Engineering an antibody Fv against a putative gamma-glutamylcyclotransferase

The target was a putative gamma-glutamylcyclotransferase from a Bacteroidales bacterium, possibly a single domain of it.

Target sequence (residues named without a prefix): MMLHKVFVYGSLIKRQTQQELFGVNLPVYSKAVIKDWVLIKDKDYPYIMPSDGKSVQGSVVHLTPEQLEKADQWEDVPNVYQREKVTVRTTDGSFFNVWAYTRRNPS

Starting Fv (heavy chain H: and light chain L:, each numbered sequentially): VH: EVQLVESGGGLVQPGGSLRLSCAASGFTYSIDSMHWVRQAPGKGLEWVAKINFGLGTTYYADSVKGRFTISADTSKNTAYLQMNSLRAEDTAVYYCSRQKLSRSAPGLHYWGQGTLVTVSS VL: DIQMTQSPSSLSASVGDRVTITCRASQDIDSFLAWYQQKPGKAPKLLIYSASSLRSGVPSRFSGSRSGTDFTLTISSLQPEDFATYYCQQLDDFESLTFGQGTKVEIK

Predicted complex (target, then binder):
């Protein structure tokens, strides 16, 4: 019954991707920032990894457990991305512990 | 092991109907799609239709809209292509293919052997 | 629909030659492009996904690259088994997944 909070920063923001994966468009709960992470735009699919002093802008969306499973498949978890909890700050200054798709050891 | 086997092809007169089947075994991803791709003799590949297994959403090429219907029976792990009002230009080998819907690996990763549809008087 | 313009339509080459095939998209498709090889009487076989990533088991003489909406498949040293027809396909439009017209690579 509980929704999962997910920080999105790449393809999962796109409305056409949401339609293909979920059959609906997801309301943005809030814009958000994650500190001490960096966005890498290597080739044509971005990812985030830890980096002291850097930050990543994105959005928080809410996913059902079924939608989270579909997002995991889209991100090819665990083969390409990991899904892990991170702390983000929303535009109202609140802090949330949310899911994010990351690549800590890209090869 | 992923396997795709098409069936239902044959000779049919213009205006007739055929139903193609694509039996699949192997992966079960909730966002996978099944596609039909055809190839007329001596011609290139033409994407025809897809069905998203998880959502049931269907899409068609303009050349077949209103005449062809793609469907699936998930209990049999089978997709179908109902072809109505057939025309000579529909003559082709029809391949089924399974799309891996992934940000990192987009493509039609799995293909059947094809089934021939001939539309001729 | 996104138009995929593939060139050349055919080419003749000798074993050992470097072969380059291009595909141009009518709009930005990011890296959602695949390359397929098809031999006569056989189903197509995926070679390259995501514009530049080789599918497991594909020889390293095949490579793909992207510059904007222009995509290139290169065979660095053509082998006898590489004489085939090659197709690009865009997968950015989830509603219409169009192919290029194909490039037949023939023995010179």
């Amino acid at each position: 019954m509980m929704l999962h909070k997910v920080f999105v920063y790449g393809s999962l923001i796109k409305r056409q991707t949401q339609q293909e994966l979920f059959g609906v468009n997801l309301p943005v709960y809030s814009k958000a920032v994650i500190k001490d992470w960096v966005l890498i735009k290597d080739k044509d699919y971005p990812y985030i990894m830890p980096s002291d002093g850097k930050s990543v802008q994105g959005s928080v969306v809410h996913l059902t457990p079924e939608q989270l499973e579909k997002a995991d498949q889209w991100e090819d978890v665990p083969n390409v991305y990991q899904r892990e909890k991170v702390t983000v700050r929303t535009t109202d200054g609140s802090f949330f512990n949310v899911w994010a798709y990351t690549r800590r050891n890209p090869s | 092991e992923v396997q795709l086997v098409e069936s239902g092809g044959g000779l049919v007169q213009p205006g007739g109907s055929l139903r193609l089947s694509c039996a699949a075994s192997g992966f079960t991803y909730s966002i996978d799609s099944m596609h039909w791709v055809r190839q007329a003799p001596g011609k290139g590949l033409e994407w025809v239709a897809k069905i998203n297994f998880g959502l049931g959403t269907t899409y068609y090429a303009d050349s077949v809209k209103g005449r062809f219907t793609i469907s699936a029976d998930t209990s049999k792990n089978t997709a179908y292509l109902q072809m109505n009002s057939l025309r000579a230009e529909d003559t082709a080998v029809y391949y089924c293919s399974r799309q891996k819907l992934s940000r990192s690996a987009p493509g039609l990763h799995y293909w059947g052997q094809g089934t021939l549809v001939t539309v001729s008087s | 629909d996104i138009q995929m313009t593939q060139s050349p339509s055919s080419l003749s080459a000798s074993v050992g030659d470097r072969v380059t095939i291009t595909c141009r998209a009518s709009q930005d498709i990011d890296s959602f492009l695949a390359w397929y090889q098809q031999k006569p009487g056989k189903a197509p076989k995926l070679l390259i996904y995501s514009a530049s990533s080789l599918r497991s088991g594909v020889p390293s003489r095949f490579s793909g690259s992207r510059s904007g909406t222009d995509f290139t498949l290169t065979i660095s040293s053509l082998q006898p088994e590489d004489f085939a027809t090659y197709y690009c396909q865009q997968l950015d439009d989830f509603e219409s997944l169009t192919f290029g017209q194909g490039t037949k690579v023939e023995i010179k």

All structures were modeled, and the effects on binding are estimates that no experiment has tested.

Round 1 combined H:Y29G and H:S30E in CDR-H1, and the predicted effect was neutral. H:Tyr29 had rested against target Gln73, to which H:Ser30 made a hydrogen bond. Glycine lost its hold on the target, glutamate only grazed Gln73, and a salt bridge between H:Lys100 and Asp76 disappeared. These contacts were apparently dispensable. The starting design remained the baseline, the best design so far.

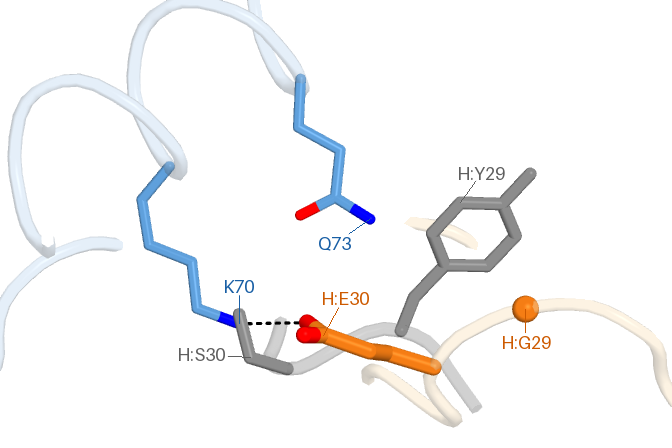
H:S30E and H:Y29G near Lys70 and Gln73, with the old binder laid onto the new pose; old side chains are gray, new ones orange and target residues blue. These views use one predicted model apiece and draw its polar contacts as dashes; the text counts only contacts that most of the models share.

Round 2 introduced H:I31G and H:S102G, with a strongly negative predicted effect. H:Ile31 had nestled among Leu21, Lys70, Gln73 and Trp74, whereas H:Ser102 in CDR-H3 only brushed Trp74 and Asp76. The variant could not be placed reliably on the target. Glycine removes a side chain and loosens the backbone, so lost hydrophobic packing or more flexible loops could have been responsible.

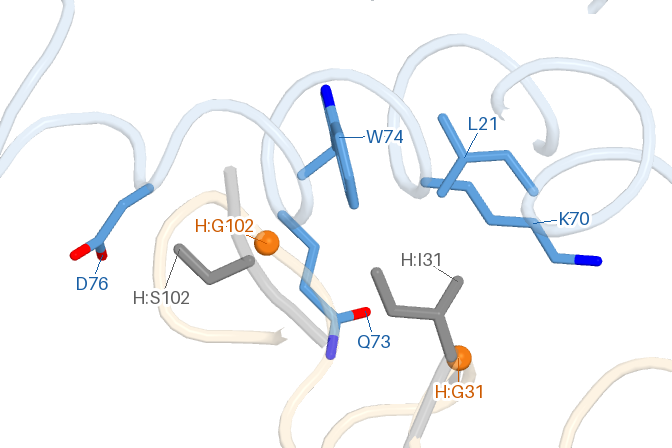
H:I31G and H:S102G with Leu21, Lys70, Gln73, Trp74 and Asp76.

For H:Y29F with H:S30G in round 3, the predicted effect was negligible. Phenylalanine kept the aromatic ring but not its contact with Gln73, and glycine gave up the serine's hydrogen bond. As in round 1, neither original side chain seemed essential.

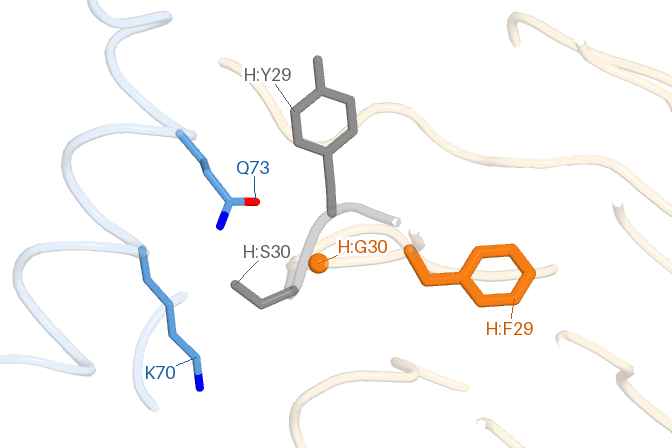
H:S30G and H:Y29F near Lys70 and Gln73.

In round 4, H:Y29H and H:R103V had a sharply negative predicted effect. H:Arg103 had reached from CDR-H3 into a site lined by Ser11, Tyr45, Trp74 and Tyr81, forming a salt bridge with Glu75 and hydrogen bonds to Tyr81 and the backbones of Pro46 and Trp74. No dependable binding mode emerged for the variant. Since position 29 had tolerated other changes, the likelier cause was valine, which is too short to reach Glu75 and carries no charge.

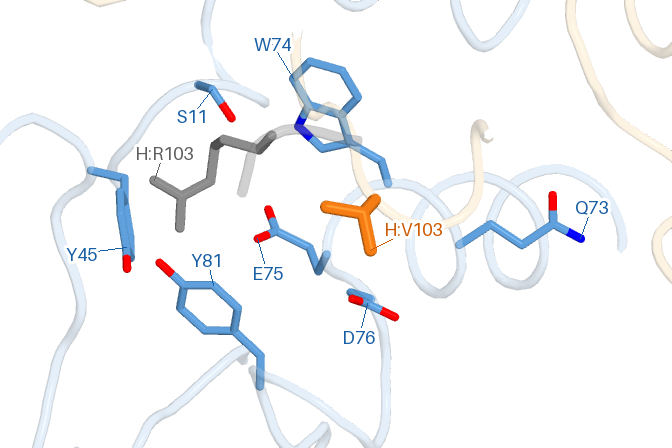
H:R103V laid onto the earlier pose, among Tyr45, Trp74, Glu75 and Tyr81.

Round 5 paired H:L55A with L:F94Y, and the predicted effect was again strongly negative. H:Leu55 in CDR-H2 had covered Phe22 and Gly23, while L:Phe94 in CDR-L3 lay against Gln16, Thr17, Glu20 and Trp74. The modeled position of the variant was uncertain. Alanine may have left too little nonpolar surface, or the tyrosine hydroxyl may have crowded a close fit.

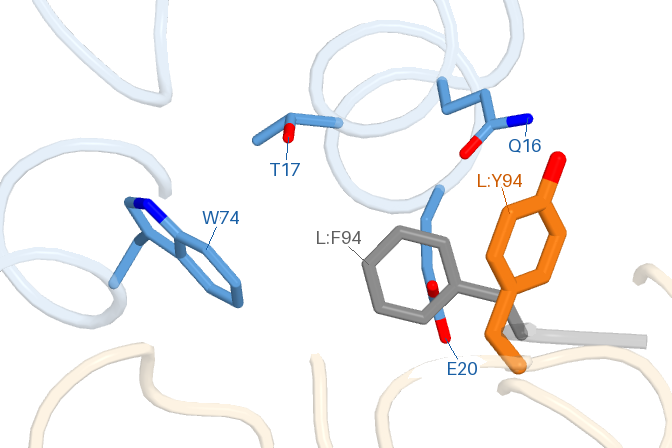
L:F94Y with Gln16, Thr17, Glu20 and Trp74.

The substitutions of round 6, H:G54S and H:R103K, had a positive predicted effect. Serine gave a previously unengaged CDR-H2 position a hydrogen bond to Lys70. Lysine lost arginine's contacts with Ser11 and Pro46 but kept the Glu75 salt bridge and the hydrogen bonds to Tyr81 and the Trp74 backbone. Its hydrocarbon stem and charged tip plausibly suited an aromatic site containing an acid. H:Tyr29 also slipped away from Gln73. Neither substitution could be credited alone, and both entered the baseline.

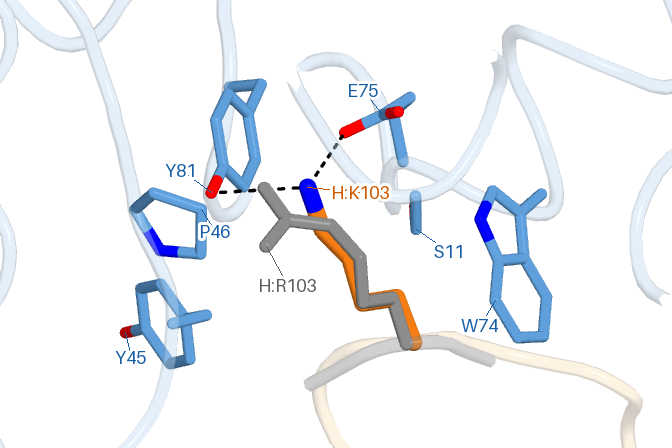
H:R103K with Ser11, Tyr45, Pro46, Trp74, Glu75 and Tyr81.

Round 7 tested H:I31Q and L:S31Y, whose predicted effect was neutral. Glutamine stayed against Lys70 and Gln73 but lost isoleucine's contacts with Leu21 and Trp74 and its backbone hydrogen bond to Gln73. In CDR-L1, tyrosine leaned on Asp44 and Tyr45, where serine had only skimmed Lys43 and Asp44, and H:Ser104 also met Tyr45. Gains on one side may have offset losses on the other.

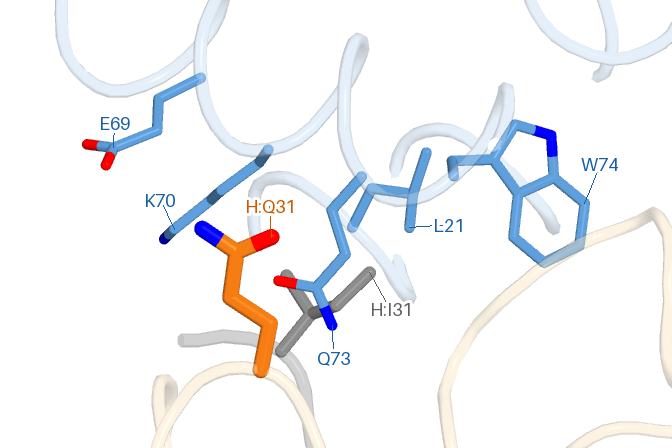
H:I31Q with Leu21, Glu69, Lys70, Gln73 and Trp74.

With H:S33Y and H:S102A in round 8, the predicted effect was negative. Tyrosine, like the serine before it in CDR-H1, made only glancing contact with Glu20, and alanine lost a slight contact with Asp76. Elsewhere, H:Ile31 left Trp74 and the salt bridge between H:Lys50 and Glu20 broke. The new ring may have disturbed its neighbors without forming a bond in return, or the hydroxyl at 102 may have been missed.

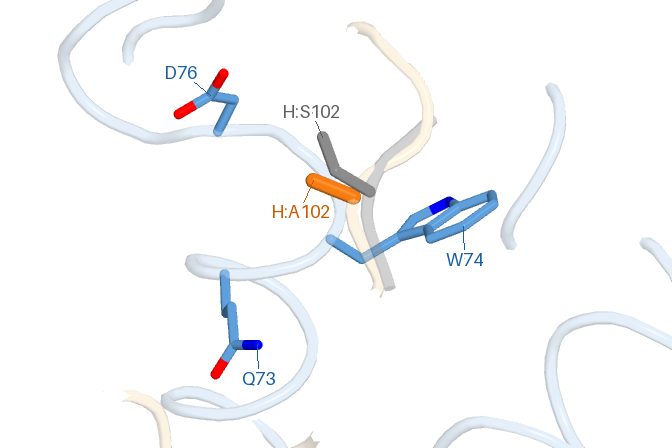
H:S102A near Gln73, Trp74 and Asp76.

Round 9 joined H:S33Y to L:D93H, for a positive predicted effect. This time the tyrosine formed a hydrogen bond to Glu20. Histidine lightly touched Tyr45, where aspartate had made no lasting contact, and removing a negative charge may have helped against this acidic surface. H:Ser104 gained contact with Asp76, while H:Ile31 lost Trp74 and H:Leu101 lost Glu20. Both substitutions were carried forward, and the contrast with round 8 showed how much an outcome can depend on the accompanying change.

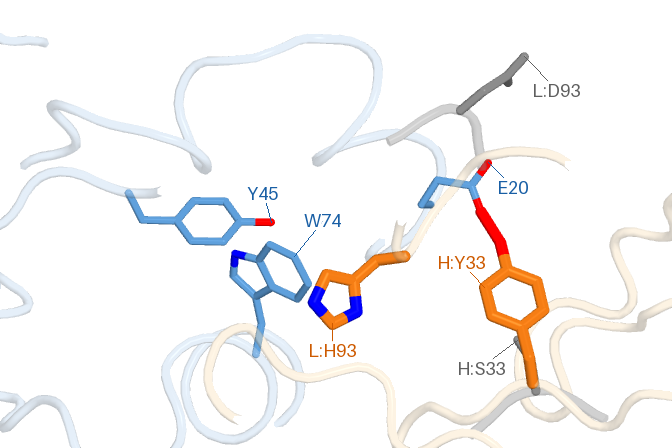
H:S33Y and L:D93H with Glu20, Tyr45 and Trp74.

A strongly negative predicted effect followed H:L101F and H:S102G in round 10. H:Leu101 had rested on Leu21, and phenylalanine extended the contact to Glu20 and Trp74. Glycine retained only a faint touch on Trp74. The contacts did not explain the decline, although every replacement of H:Ser102 had accompanied a setback, suggesting that this serine supported the CDR-H3 conformation.

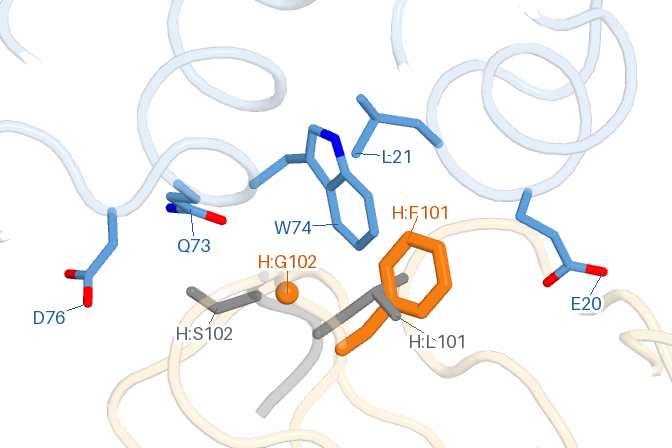
H:L101F and H:S102G with Glu20, Leu21, Gln73, Trp74 and Asp76.

Round 11 brought H:K103F together with L:S31D; the predicted effect was severely negative. Modeling found no convincing placement for the variant. Phenylalanine could reproduce neither the lysine's salt bridge with Glu75 nor its hydrogen bond to Tyr81, and the aspartate put a negative charge where serine had bordered Asp44. Either change could have been damaging.

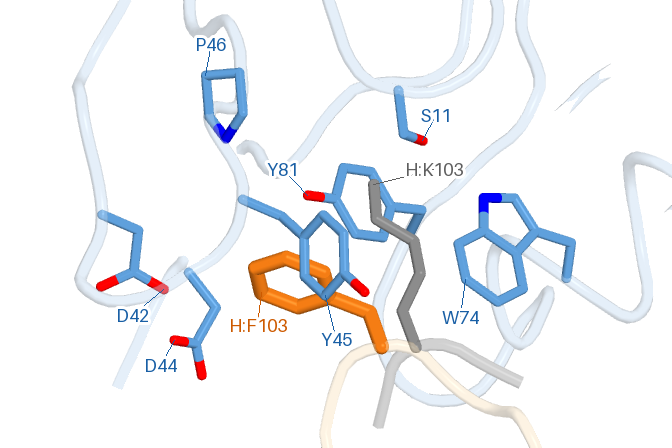
H:K103F laid onto the earlier pose, near Asp44, Tyr45, Trp74 and Tyr81.

In round 12, H:Y33F and H:L55V produced no appreciable predicted effect. Removing the tyrosine hydroxyl removed its hydrogen bond to Glu20. The shorter valine lay against Glu20 and Gly23 instead of Phe22 and Gly23. Meanwhile H:Asn52 gained a hydrogen bond to Glu20, and H:Thr57 and H:Tyr59 closed against the same residue, perhaps compensating for the lost bond. The baseline was unchanged.

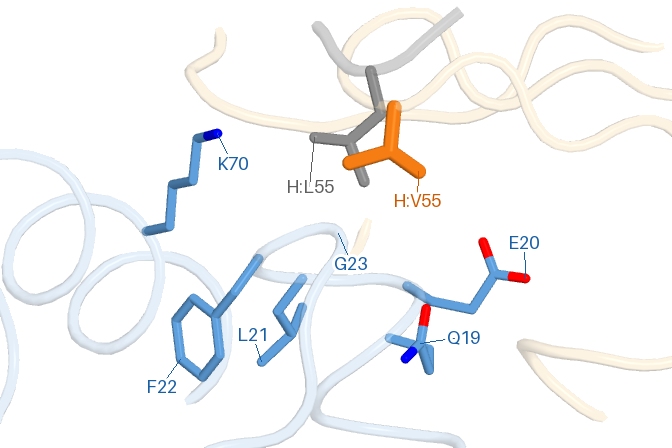
H:L55V with Glu20, Phe22 and Gly23.

The predicted effect of H:I31S and H:Y59R in round 13 was negative. Arginine formed a salt bridge with Glu20 from a CDR-H2 position that had lacked steady contact, and H:Ser104 reached Val80. Serine at 31, however, kept only Lys70, losing Leu21 and the backbone hydrogen bond to Gln73. A new ion pair must pay for displacing water, and this one may not have made up for the lost packing.

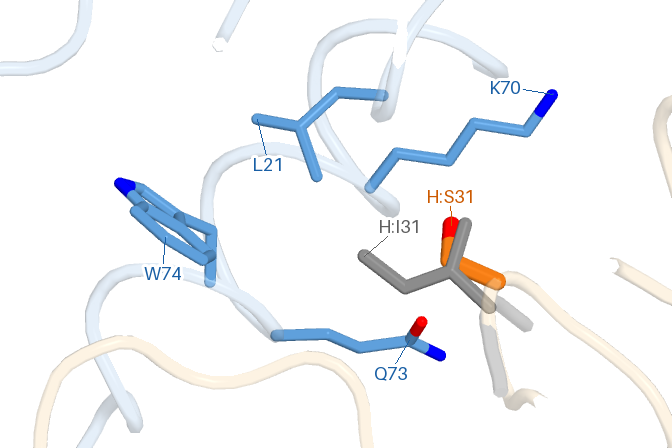
H:I31S with Leu21, Lys70, Gln73 and Trp74.

Round 14 combined H:Y29G with the reversion L:H93D, and the predicted effect was strongly negative. The contact changes were small: glycine lost a marginal contact with Gln73, aspartate brushed Gln16 where histidine had brushed Tyr45, and H:Tyr33 settled against Glu20. Because H:Y29G had been tolerated in round 1, the restored negative charge was the more probable cause, although the contacts alone did not show why.

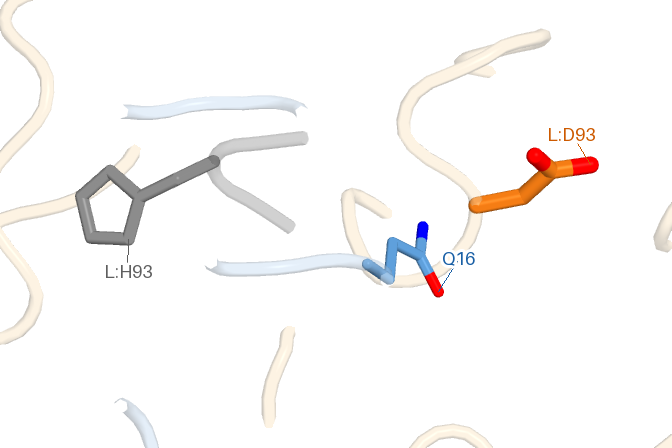
L:H93D near Gln16, with the old binder laid onto the new pose.

For round 15, H:I31D and H:K103R gave a heavily negative predicted effect. The variant had no reliable modeled position. Arginine had already occupied the Glu75 site in the starting design, so suspicion fell mainly on the aspartate, a short, charged residue poorly suited to replace isoleucine against Leu21 and the hydrocarbon portion of Lys70.

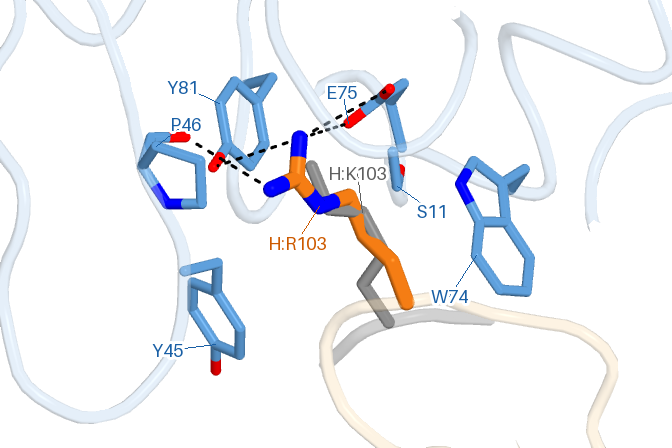
H:K103R with Tyr45, Trp74, Glu75 and Tyr81.

Round 16 paired H:L55V with H:P106H, and the predicted effect was strongly positive. Valine again exchanged Phe22 for Glu20 while keeping Gly23. H:Asn52 gained a hydrogen bond to Glu20, and both it and H:Tyr33 fitted against that residue. Unlike in round 12, the tyrosine hydroxyl was still available. Histidine only grazed Tyr45, which proline had not contacted, but releasing proline's backbone constraint may have let CDR-H3 adjust. The two contributions could not be separated, and both substitutions joined the baseline.

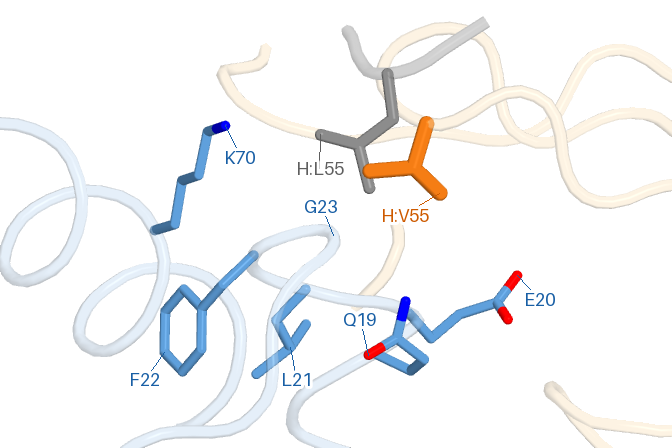
H:L55V with Glu20, Leu21, Phe22 and Gly23.

In round 17, L:S31N and L:F94I had a strongly negative predicted effect. L:Ser31 had by then formed side-chain and backbone hydrogen bonds to Asp44, which asparagine scarcely contacted. Isoleucine lost all of phenylalanine's packing against Gln16, Thr17, Glu20 and Trp74, suggesting that a branched hydrophobic group could not replace the flat ring. The heavy chain also shifted: H:Ser30 lost its bonds to Glu69 and Gln73 and H:Ile31 left Leu21, although H:Asp32 gained a bond to Gln73 and H:Leu101 met Glu20.

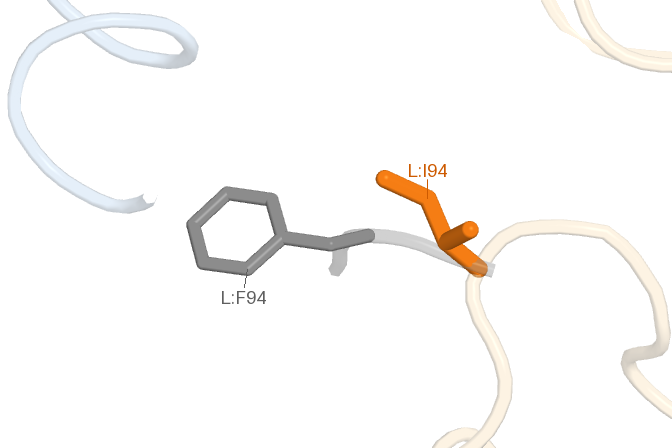
L:F94I, with the old binder laid onto the new pose and no target residue close enough to be drawn.

Round 18 tested H:I31L and H:A105M, with an essentially neutral predicted effect. Leucine preserved isoleucine's contacts with Leu21 and Lys70 and the backbone hydrogen bond to Gln73, as might be expected of a similarly sized nonpolar residue. Methionine added only a fleeting contact with Asp76 where alanine had none, and H:Leu101 lost Leu21. Neither substitution was kept.

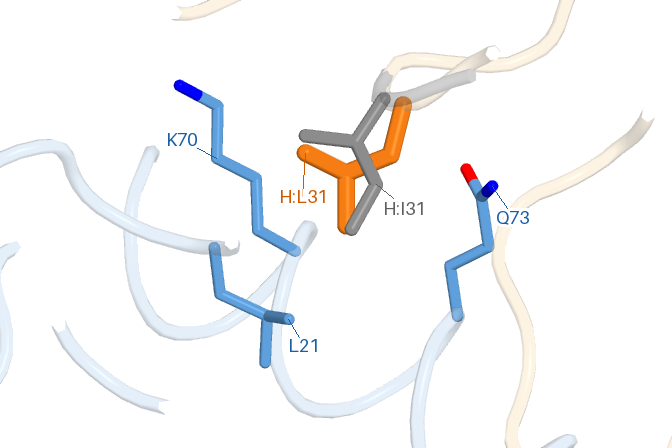
H:I31L with Leu21, Lys70 and Gln73.

The best design was therefore that of round 16, carrying H:S33Y, H:G54S, H:L55V, H:R103K, H:P106H and L:D93H. Its interface was modeled with confidence, and its predicted binding was far better than that of the starting Fv.

Final sequence: VH: EVQLVESGGGLVQPGGSLRLSCAASGFTYSIDYMHWVRQAPGKGLEWVAKINFSVGTTYYADSVKGRFTISADTSKNTAYLQMNSLRAEDTAVYYCSRQKLSKSAHGLHYWGQGTLVTVSS VL: DIQMTQSPSSLSASVGDRVTITCRASQDIDSFLAWYQQKPGKAPKLLIYSASSLRSGVPSRFSGSRSGTDFTLTISSLQPEDFATYYCQQLDHFESLTFGQGTKVEIK

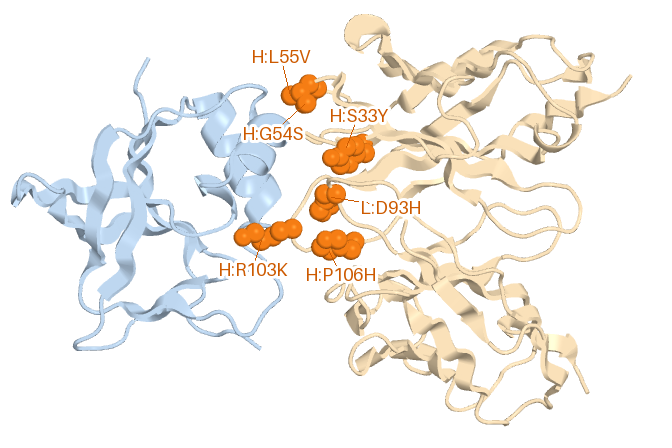
The final complex, with the target pale blue, the binder pale orange and the side chains that differ from the start as orange spheres.

The predictions favored a long, positively charged side chain at H:103, lysine in the best design, reaching Glu75 among Tyr45, Trp74 and Tyr81. They favored hydrogen-bond donors around Glu20, supplied by H:Tyr33, H:Asn52, H:Thr57 and H:Tyr59, with the compact H:Val55 alongside. Nonpolar packing came from isoleucine or leucine at H:31 against Leu21 and Lys70, H:Leu101 against Leu21 and Trp74, and L:Phe94 against Gln16, Thr17, Glu20 and Trp74. Serines at H:102, H:104 and L:31 bonded to the Gln73 backbone, Asp76 and Asp44, respectively, and L:His93 lay against Trp74.

Because the substitutions came in pairs, the cautions remain inferences. The predictions disfavored uncharged hydrophobic residues at H:103, small or acidic residues at H:31, replacement of H:Ser102 or L:Phe94, and aspartate at L:31 or L:93. Additional contacts did not by themselves improve predicted binding; the favored designs kept the charged anchor and its neighboring nonpolar packing while building hydrogen bonds around Glu20.